# Side-chain swaps in a minibinder against a Flavobacterium DUF4251 protein

A binder at this site must cover a mixed surface, where methionine, leucine and isoleucine side chains lie among charged residues and polar loops. Burying the former is generally favorable, but stripping water from the latter costs energy unless new partners are supplied. The target is a DUF4251 domain-containing protein from an unclassified Flavobacterium, and the binder is a 75-residue helical minibinder.

Target sequence: MTSVCFAQTTGDAKVDEMIKKMKQQQQSNASITYTFKGKTYKDAAMTDTTKKGYYQVLSSLIADKTPDSTILISFMGTASGTHQFGEKNNGSIVMLNGSVYQMKGTVTIVIKGAKASGSFQGELYLVRQKNPKPDAKSSGKISGTFKI

Starting binder: KKYSKKERVLIKQILFAYIFEDDEKIKKIIIDAIEKVAKNKKMTKEIKKILKELKKAKGHESEILAFELIVEFNK

Folding the sequences together gives this model.
């Protein structure tokens, strides 16, 4: 029994189980902090498995609230060091104020077993709904940190 | 808003599950679940367009489209 299990369901048992597992995997101390245009956002965080060959950190607690902001840090690799993202399938994404941005930049991560910490910096490129490709011009710089 | 808070939260949770999933068969199941939840009410043309593109998309493009769906369902 878990206190985070909600009565609301998708109507699909497999998807309901997946959502339940994600909520159970939320680490109480995992967090991500980022700054864009002088405003700082801080959220709980969760990480993904390395099955995809990627390391992913997703902000916003999977709970009974709609997101005001969301960030996905995604890069290829599973080792400590500095990694580039924003090339082809190595992109990171930020959702802020009803807009979606692709982020291009770098992350420096230290991995010790199941724990990790990192810093990242990059630039946001607006994704327009008429064309899913990002703008050529940057909307501004972003930076942040995470701890798993 | 067109969708209730409960519906928007559920759709967000489904789309987060989609982002973390890499099995294409399971991704199709996840998209079907979005359609079940959304079809309790008429979907807008923009939501239908993004869902059509999401079914074709792979990799990073599919993650971008998933976030665009979250935005559209919150309108």

All structures and changes in binding described here come from computation, not experiment. Each candidate applies swaps to the best design so far, the incumbent, and is compared with it. Swapped positions always belong to the binder.

## E61K/F67Y/K75R

In helix 4, E61 grazes target P132, while F67 rests on target T70, L72, I93, M95 and V100. The terminal K75 hydrogen-bonds to target Q129. Bearing these swaps, the binder is predicted to bind less strongly. K61 packs against P132, but Y67 loses T70 and M95, and R75 loses the hydrogen bond. A hydroxyl may suit this largely nonpolar patch poorly, although the swaps cannot be separated.

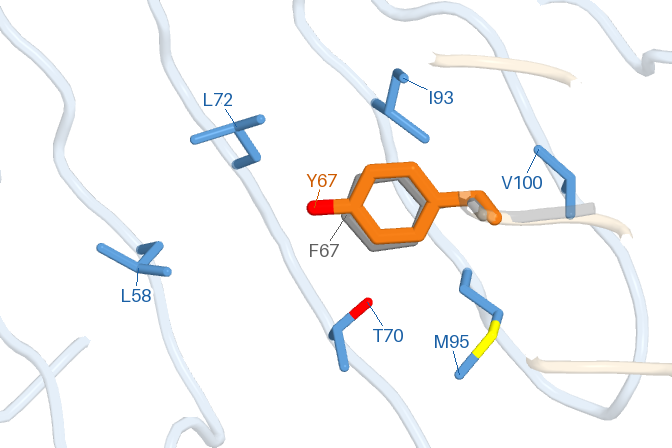
F67Y near target T70, L72, I93 and M95, with the old side chain gray, the new one orange and target residues blue. These views use one predicted model apiece and draw its polar contacts as dashes; only those that persist from model to model count as bonds in the text.

## E61D/I64S/K75F

Alongside E61 and K75, this candidate changes I64, which lies against target I93 and V127. Predicted binding is far looser. The pose shifts, and neither D61 nor S64 keeps a steady contact, though F75 reaches target V100, V127 and Q129. Removing isoleucine's nonpolar bulk is a plausible cause.

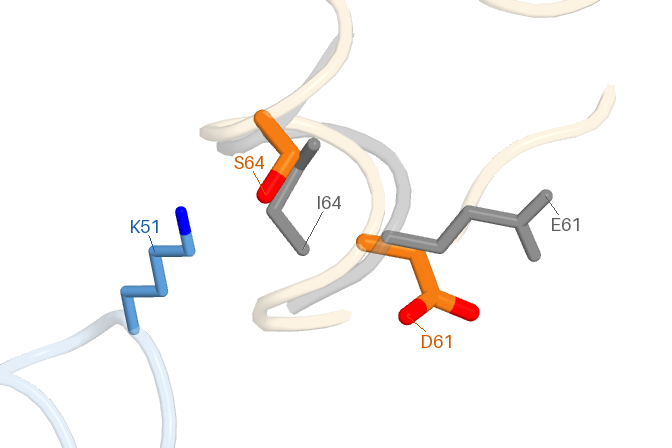
I64S and E61D with target K51, the old binder laid onto the new pose.

## L10M

L10, early in helix 1, touches target loop residues Q8 and T10. The variant brings no predicted gain or loss and is set aside. M10 keeps only T10, suggesting that the Q8 contact contributes little.

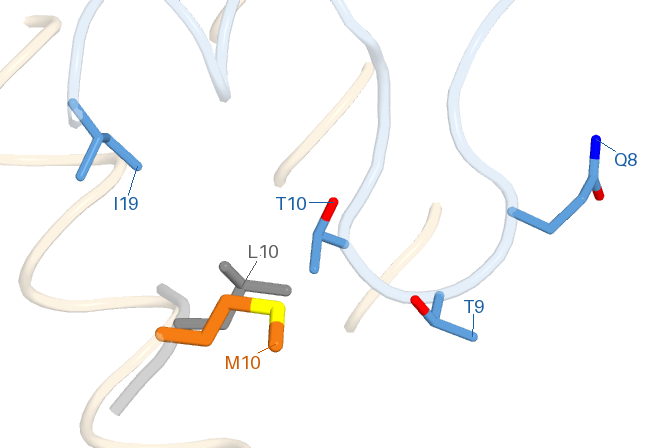
L10M beside target Q8, T9 and T10.

## F67K

Here only F67 changes, at its seat among target L72, I93, M95 and V100. Predicted affinity falls far below the incumbent's. No reliable pose emerges, so new contacts cannot be described. Placing a charge among these nonpolar side chains probably carries a heavy desolvation cost.

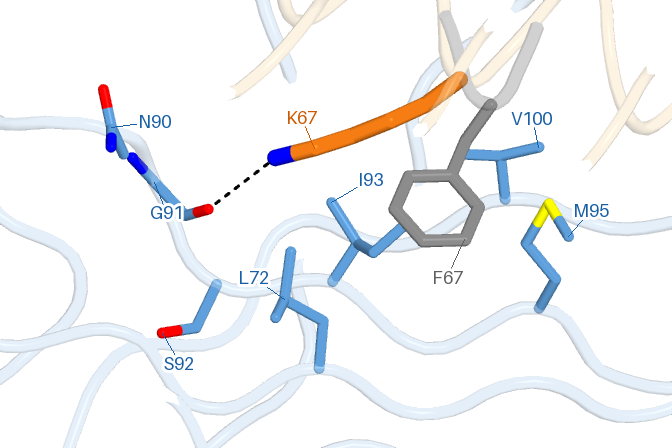
F67K with target L72, I93, M95 and V100.

## F16S/A33G/E63P

F16 in helix 1 covers target M22, L58, S60 and T70. A33 in helix 2 meets target V15, and E63 in helix 4 hydrogen-bonds to target Q56. Judged against the incumbent, the modelled hold is looser. S16 retains only M22, G33 scarcely reaches V15, and P63 loses the hydrogen bond. Reduced packing could be responsible, as could the tendency of glycine and proline to destabilize helices.

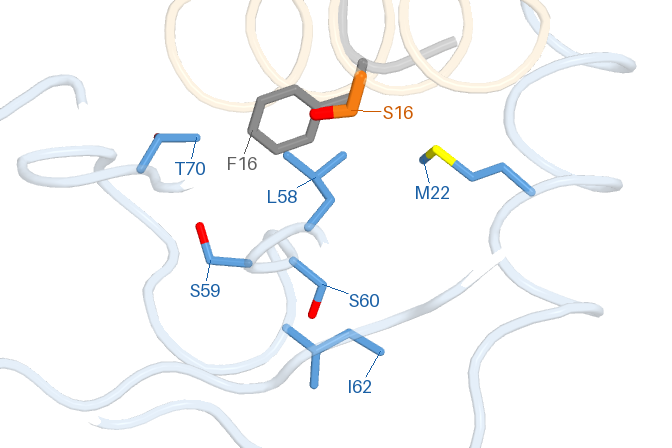
F16S near target M22, L58, S60 and T70.

## K12I/F20P/F67E

In helix 1, K12 hydrogen-bonds to the backbone of target L61 and K65 and touches P67, while F20 packs against target M46, D48 and L58. F67 is swapped with them. So altered, the binder is expected to bind far less strongly. In a shifted pose, I12 has no stable partner, P20 merely brushes target T50 and K51, and E67 hydrogen-bonds to target T70 but keeps only I93 of its nonpolar neighbors. Charge at position 67 again seems unsuitable, though the other swaps may share the blame.

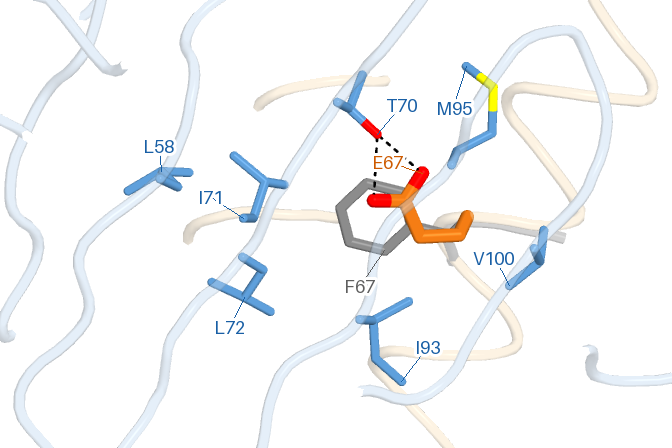
F67E among target T70, L72, I93 and M95.

## E21D/K49R/E63D

Loop residue E21 lies on target M18, K49 in helix 3 skims target K130, and E63 bonds to target Q56. The candidate is predicted to bind about as tightly as the incumbent, which stays. The shorter aspartates make only glancing contacts, while R49 settles against K130. Either the Q56 bond matters little or small effects cancel.

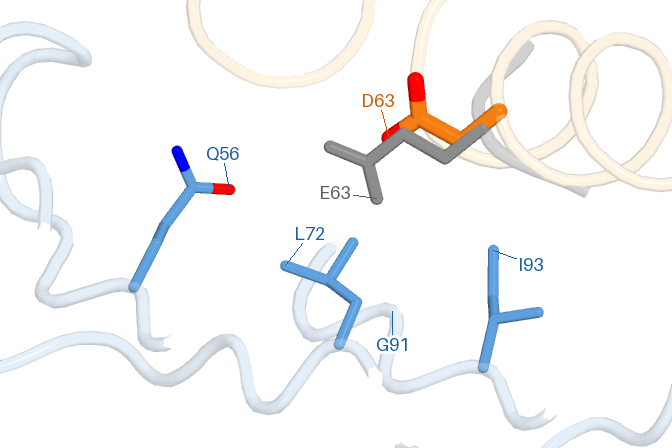
E63D near target Q56, L72 and I93.

## K12N/F16H/H60F

K12 engages the target loop at L61, K65 and P67, and F16 covers target M22, L58, S60 and T70. H60 in helix 4 touches target N89, G91 and I93 and hydrogen-bonds to Q102. This variant is a keeper: predicted binding is far better, and it becomes the incumbent.

N12 retains only P67. H16 packs against target M22, M46 and L58 and hydrogen-bonds to the backbone of S59, while F60 lies across N89, G91, I93 and Q102. Binder I19 also gains target L58 and L72. Histidine may suit a spot where nonpolar side chains adjoin available backbone, and phenylalanine may bury the surface around G91 more cheaply, but no swap can be credited individually.

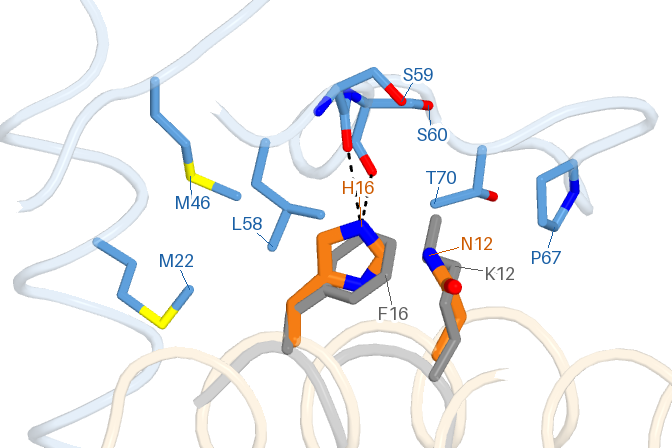
F16H and K12N with target M22, M46, L58, S59 and P67.

## V9I/F20Q/F67L

V9 in helix 1 touches target K65, and F20 covers target M46, T47, D48 and L58. F67 now spans target T70 to L72, I93 to M95, and V100. Computed affinity is about unchanged, and the incumbent stands. I9 adds target D64, Q20 keeps only D48, and L67 preserves T70, I93, M95 and V100. Position 67 apparently accepts a nonpolar side chain without a ring, although new hydrogen bonds from binder Q13 and H16 to the target loop may offset losses.

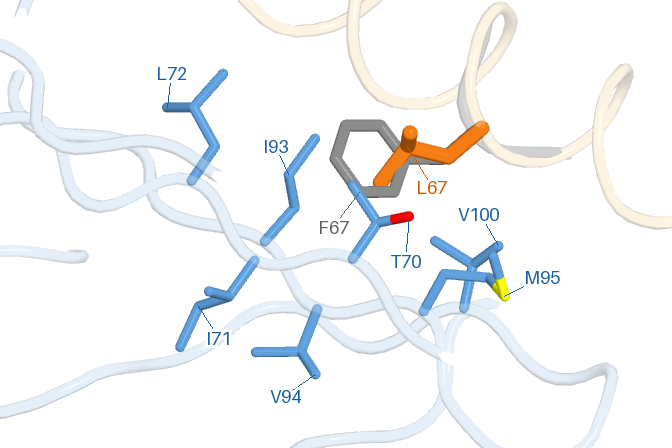
F67L among target T70, I93, M95 and V100.

## F60Y

F60 lies over target N89, G91, I93 and Q102. Relative to the incumbent, the predicted hold is neither firmer nor looser, so phenylalanine stays. Y60 keeps those partners, adds target N90 and hydrogen-bonds to the backbone of S92. That bond perhaps just repays the cost of desolvating the hydroxyl.

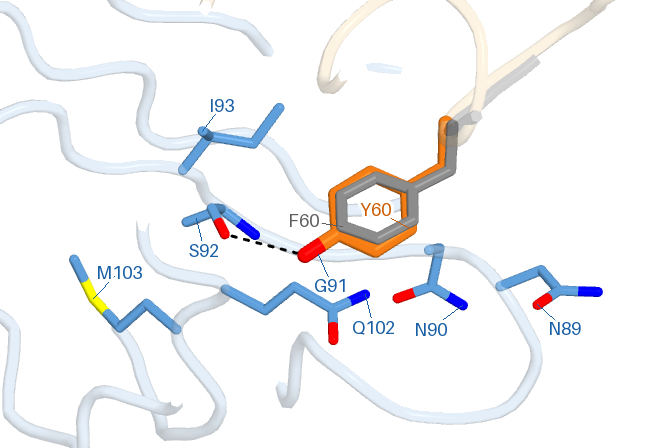
F60Y beside target N89, G91, S92 and I93.

## F20W

F20 ends helix 1 against target M46, T47, D48 and L58. With tryptophan there, the binder is predicted to bind less strongly. W20 gains target M22 and loses T47. Binder H16 also leaves M46, and I19 loses its backbone hydrogen bond to target K51. Since glutamine was tolerated alongside other swaps, crowding by the larger ring is a likely explanation.

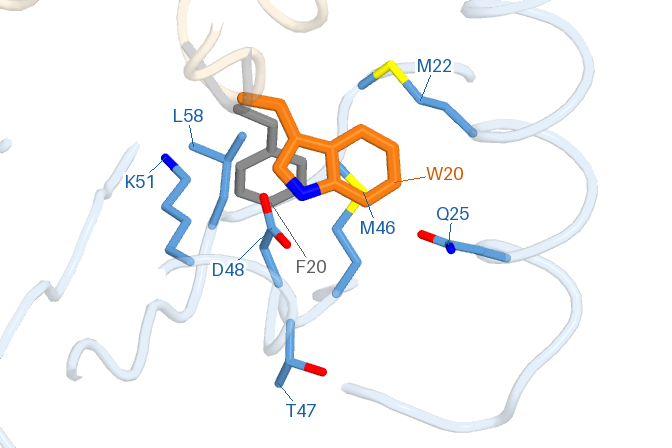
F20W near target M22, M46, D48 and L58.

## E63K

In the incumbent, E63 forms a salt bridge with target K51. With the charge reversed, modelled binding is about as tight as before, and the swap is not kept. K63 instead hydrogen-bonds to target Q56 and leans on L72. These alternatives may replace the bridge, or it may be worth little.

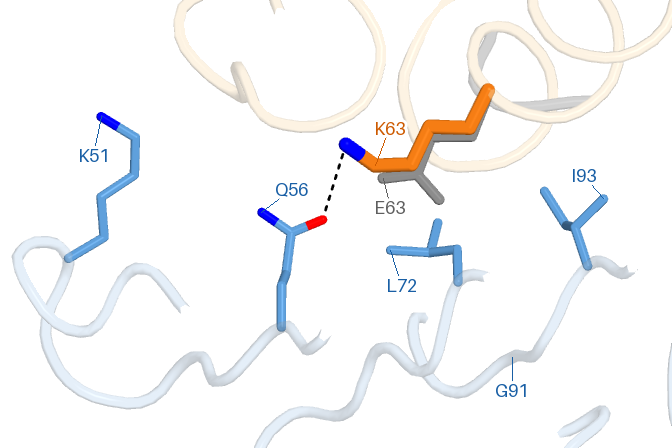
E63K with target K51, Q56 and L72.

## A17F/G59A/F60W

A17 in helix 1 sits against target M18 and M22, loop residue G59 has no steady partner, and F60 covers the surface around target G91 and I93. The variant is dropped, with far worse predicted binding. Its pose is too uncertain to yield contacts. Either enlarged side chain could clash with the target, or the loop could need glycine's flexibility.

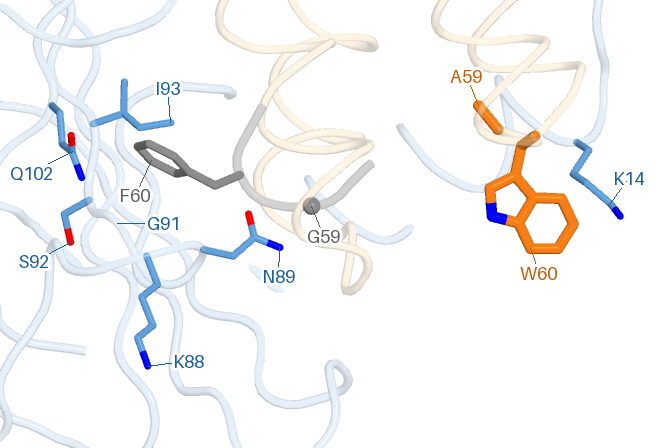
F60W and G59A near target N89, G91 and I93, the variant laid onto the earlier design's pose.

## Q13L/I64L/F67W

Q13 in helix 1 touches target I19, I64 meets target I93 and V127, and F67 occupies its patch around target L72 and M95. Predicted affinity is greatly diminished. L13 keeps I19, L64 trades I93 for target P132, and W67 loses I71, V94 and M95. Binder H16 also loses its bond to target S59. The indole may be too large to seat properly, though the leucines could contribute.

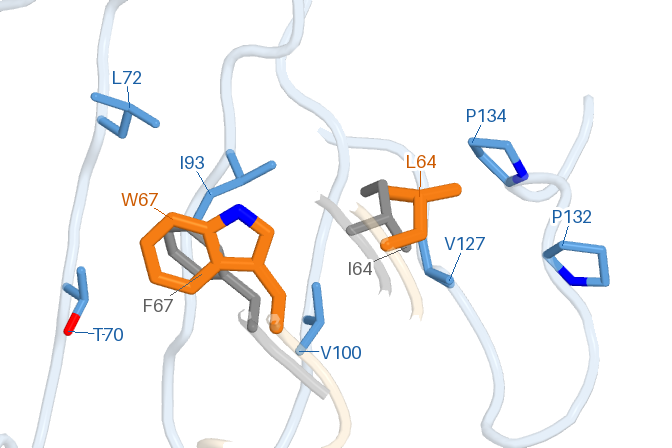
F67W and I64L with target L72, I93, V100, V127 and P132.

## I19R

I19 in helix 1 packs against target L58 and L72, and its backbone hydrogen-bonds to target K51. Compared with the incumbent, the variant's computed grip is looser. R19 forms a salt bridge with target D48, hydrogen-bonds to Q56 and keeps L58. However, it loses L72 and K51, and binder H16 and F20 both leave target M46. The new polar bonds seem not to repay the disturbed packing.

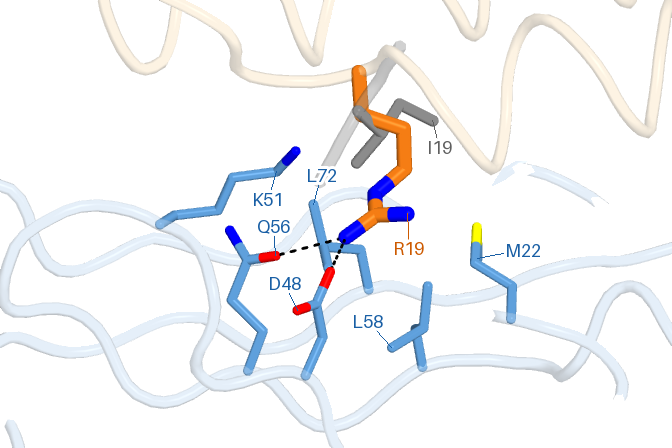
I19R among target D48, Q56, L58 and L72.

## L10P

L10 now rests only on target T10. Carrying proline here, the binder is expected to bind with similar strength, and leucine stays. P10 only brushes target D64. Together with L10M, this suggests an undemanding position, perhaps close enough to the start of the helix to tolerate proline.

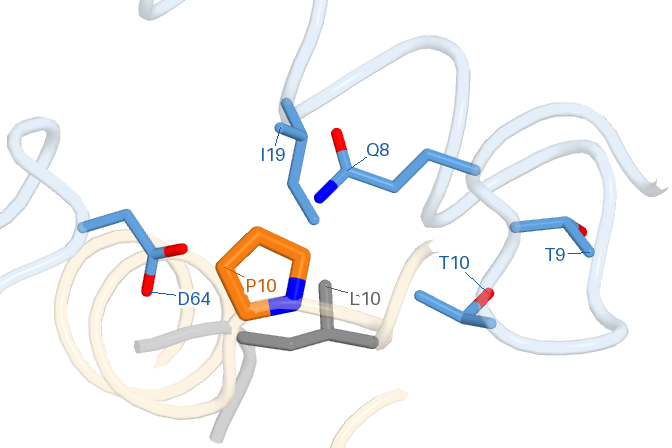
L10P near target Q8, T10 and D64.

## I50V

I50 in helix 3 makes only faint contact with target Q129. Predicted binding essentially matches that of the incumbent, which is retained. V50 has no lasting target contact, consistent with a position outside the working interface.

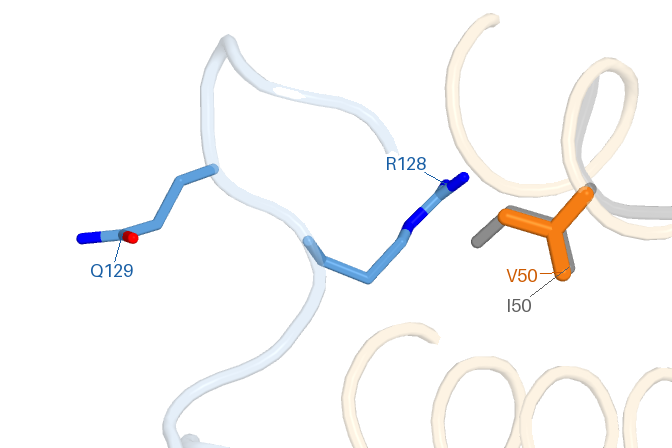
I50V beside target R128 and Q129.

## I70K

I70 in helix 4 only just reaches target P67 and M95. The variant is predicted to bind better and replaces the incumbent. K70 packs along target L61, T70 and M95 and hydrogen-bonds to the backbone of P67. Binder Q13 also gains hydrogen bonds to target L61 and D64, while H16 exchanges its backbone partner S59 for L61. Lysine's longer chain probably spans a gap that isoleucine cannot, burying its methylenes while its amine meets a carbonyl.

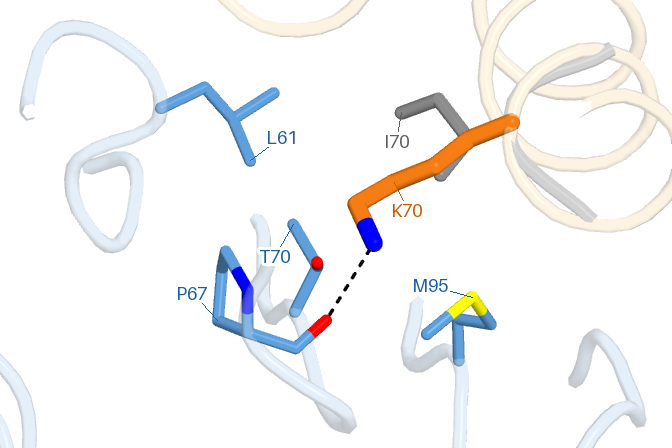
I70K with target L61, P67, T70 and M95.

## The best design and what the target favors

The best design carries K12N/F16H/H60F/I70K. It is predicted to bind far better than the starting binder, with a confidently modelled interface.

Final binder: KKYSKKERVLINQILHAYIFEDDEKIKKIIIDAIEKVAKNKKMTKEIKKILKELKKAKGFESEILAFELKVEFNK

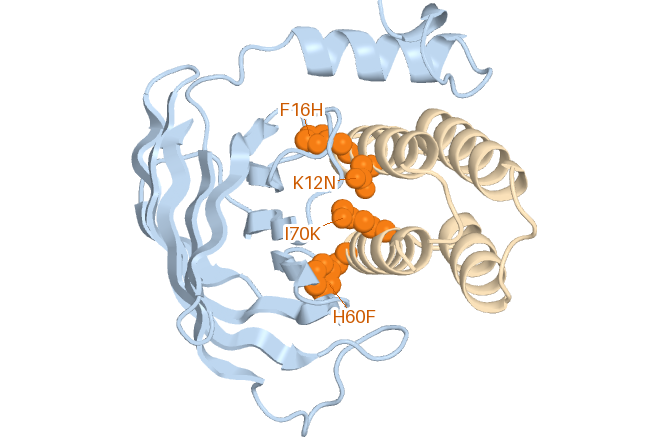
The final complex, with the target pale blue, the binder pale orange and side chains that differ from the start as orange spheres.

The predictions favor an interface carried by helices 1 and 4. In helix 4, position 67 needs a medium-sized nonpolar side chain against target L72, I93, M95 and V100: phenylalanine, or apparently leucine. Position 60 takes phenylalanine or tyrosine over target G91 and I93, and lysine at 70 suits the boundary between target M95 and the loop at P67. Isoleucine at 64 looks worth keeping, although it was never changed alone.

In helix 1, the predictions favor isoleucine over arginine at 19, against target L58 and L72, and phenylalanine over tryptophan at 20. H16 combines packing with a backbone hydrogen bond, while N12 and Q13 engage the target loop from L61 to K65. The evidence for N12, H16 and F60 over the starting residues is joint. Positions 10 and 50 appear permissive, and 63 accepts either charge.

The clearest things to avoid are charge at 67, excess bulk at 20, and trading the packing at 19 for a salt bridge. Tyrosine at 67, tryptophan at 60 or 67, phenylalanine at 17, and proline at 20 or 63 are also suspect, but each appears only in combinations predicted to weaken binding.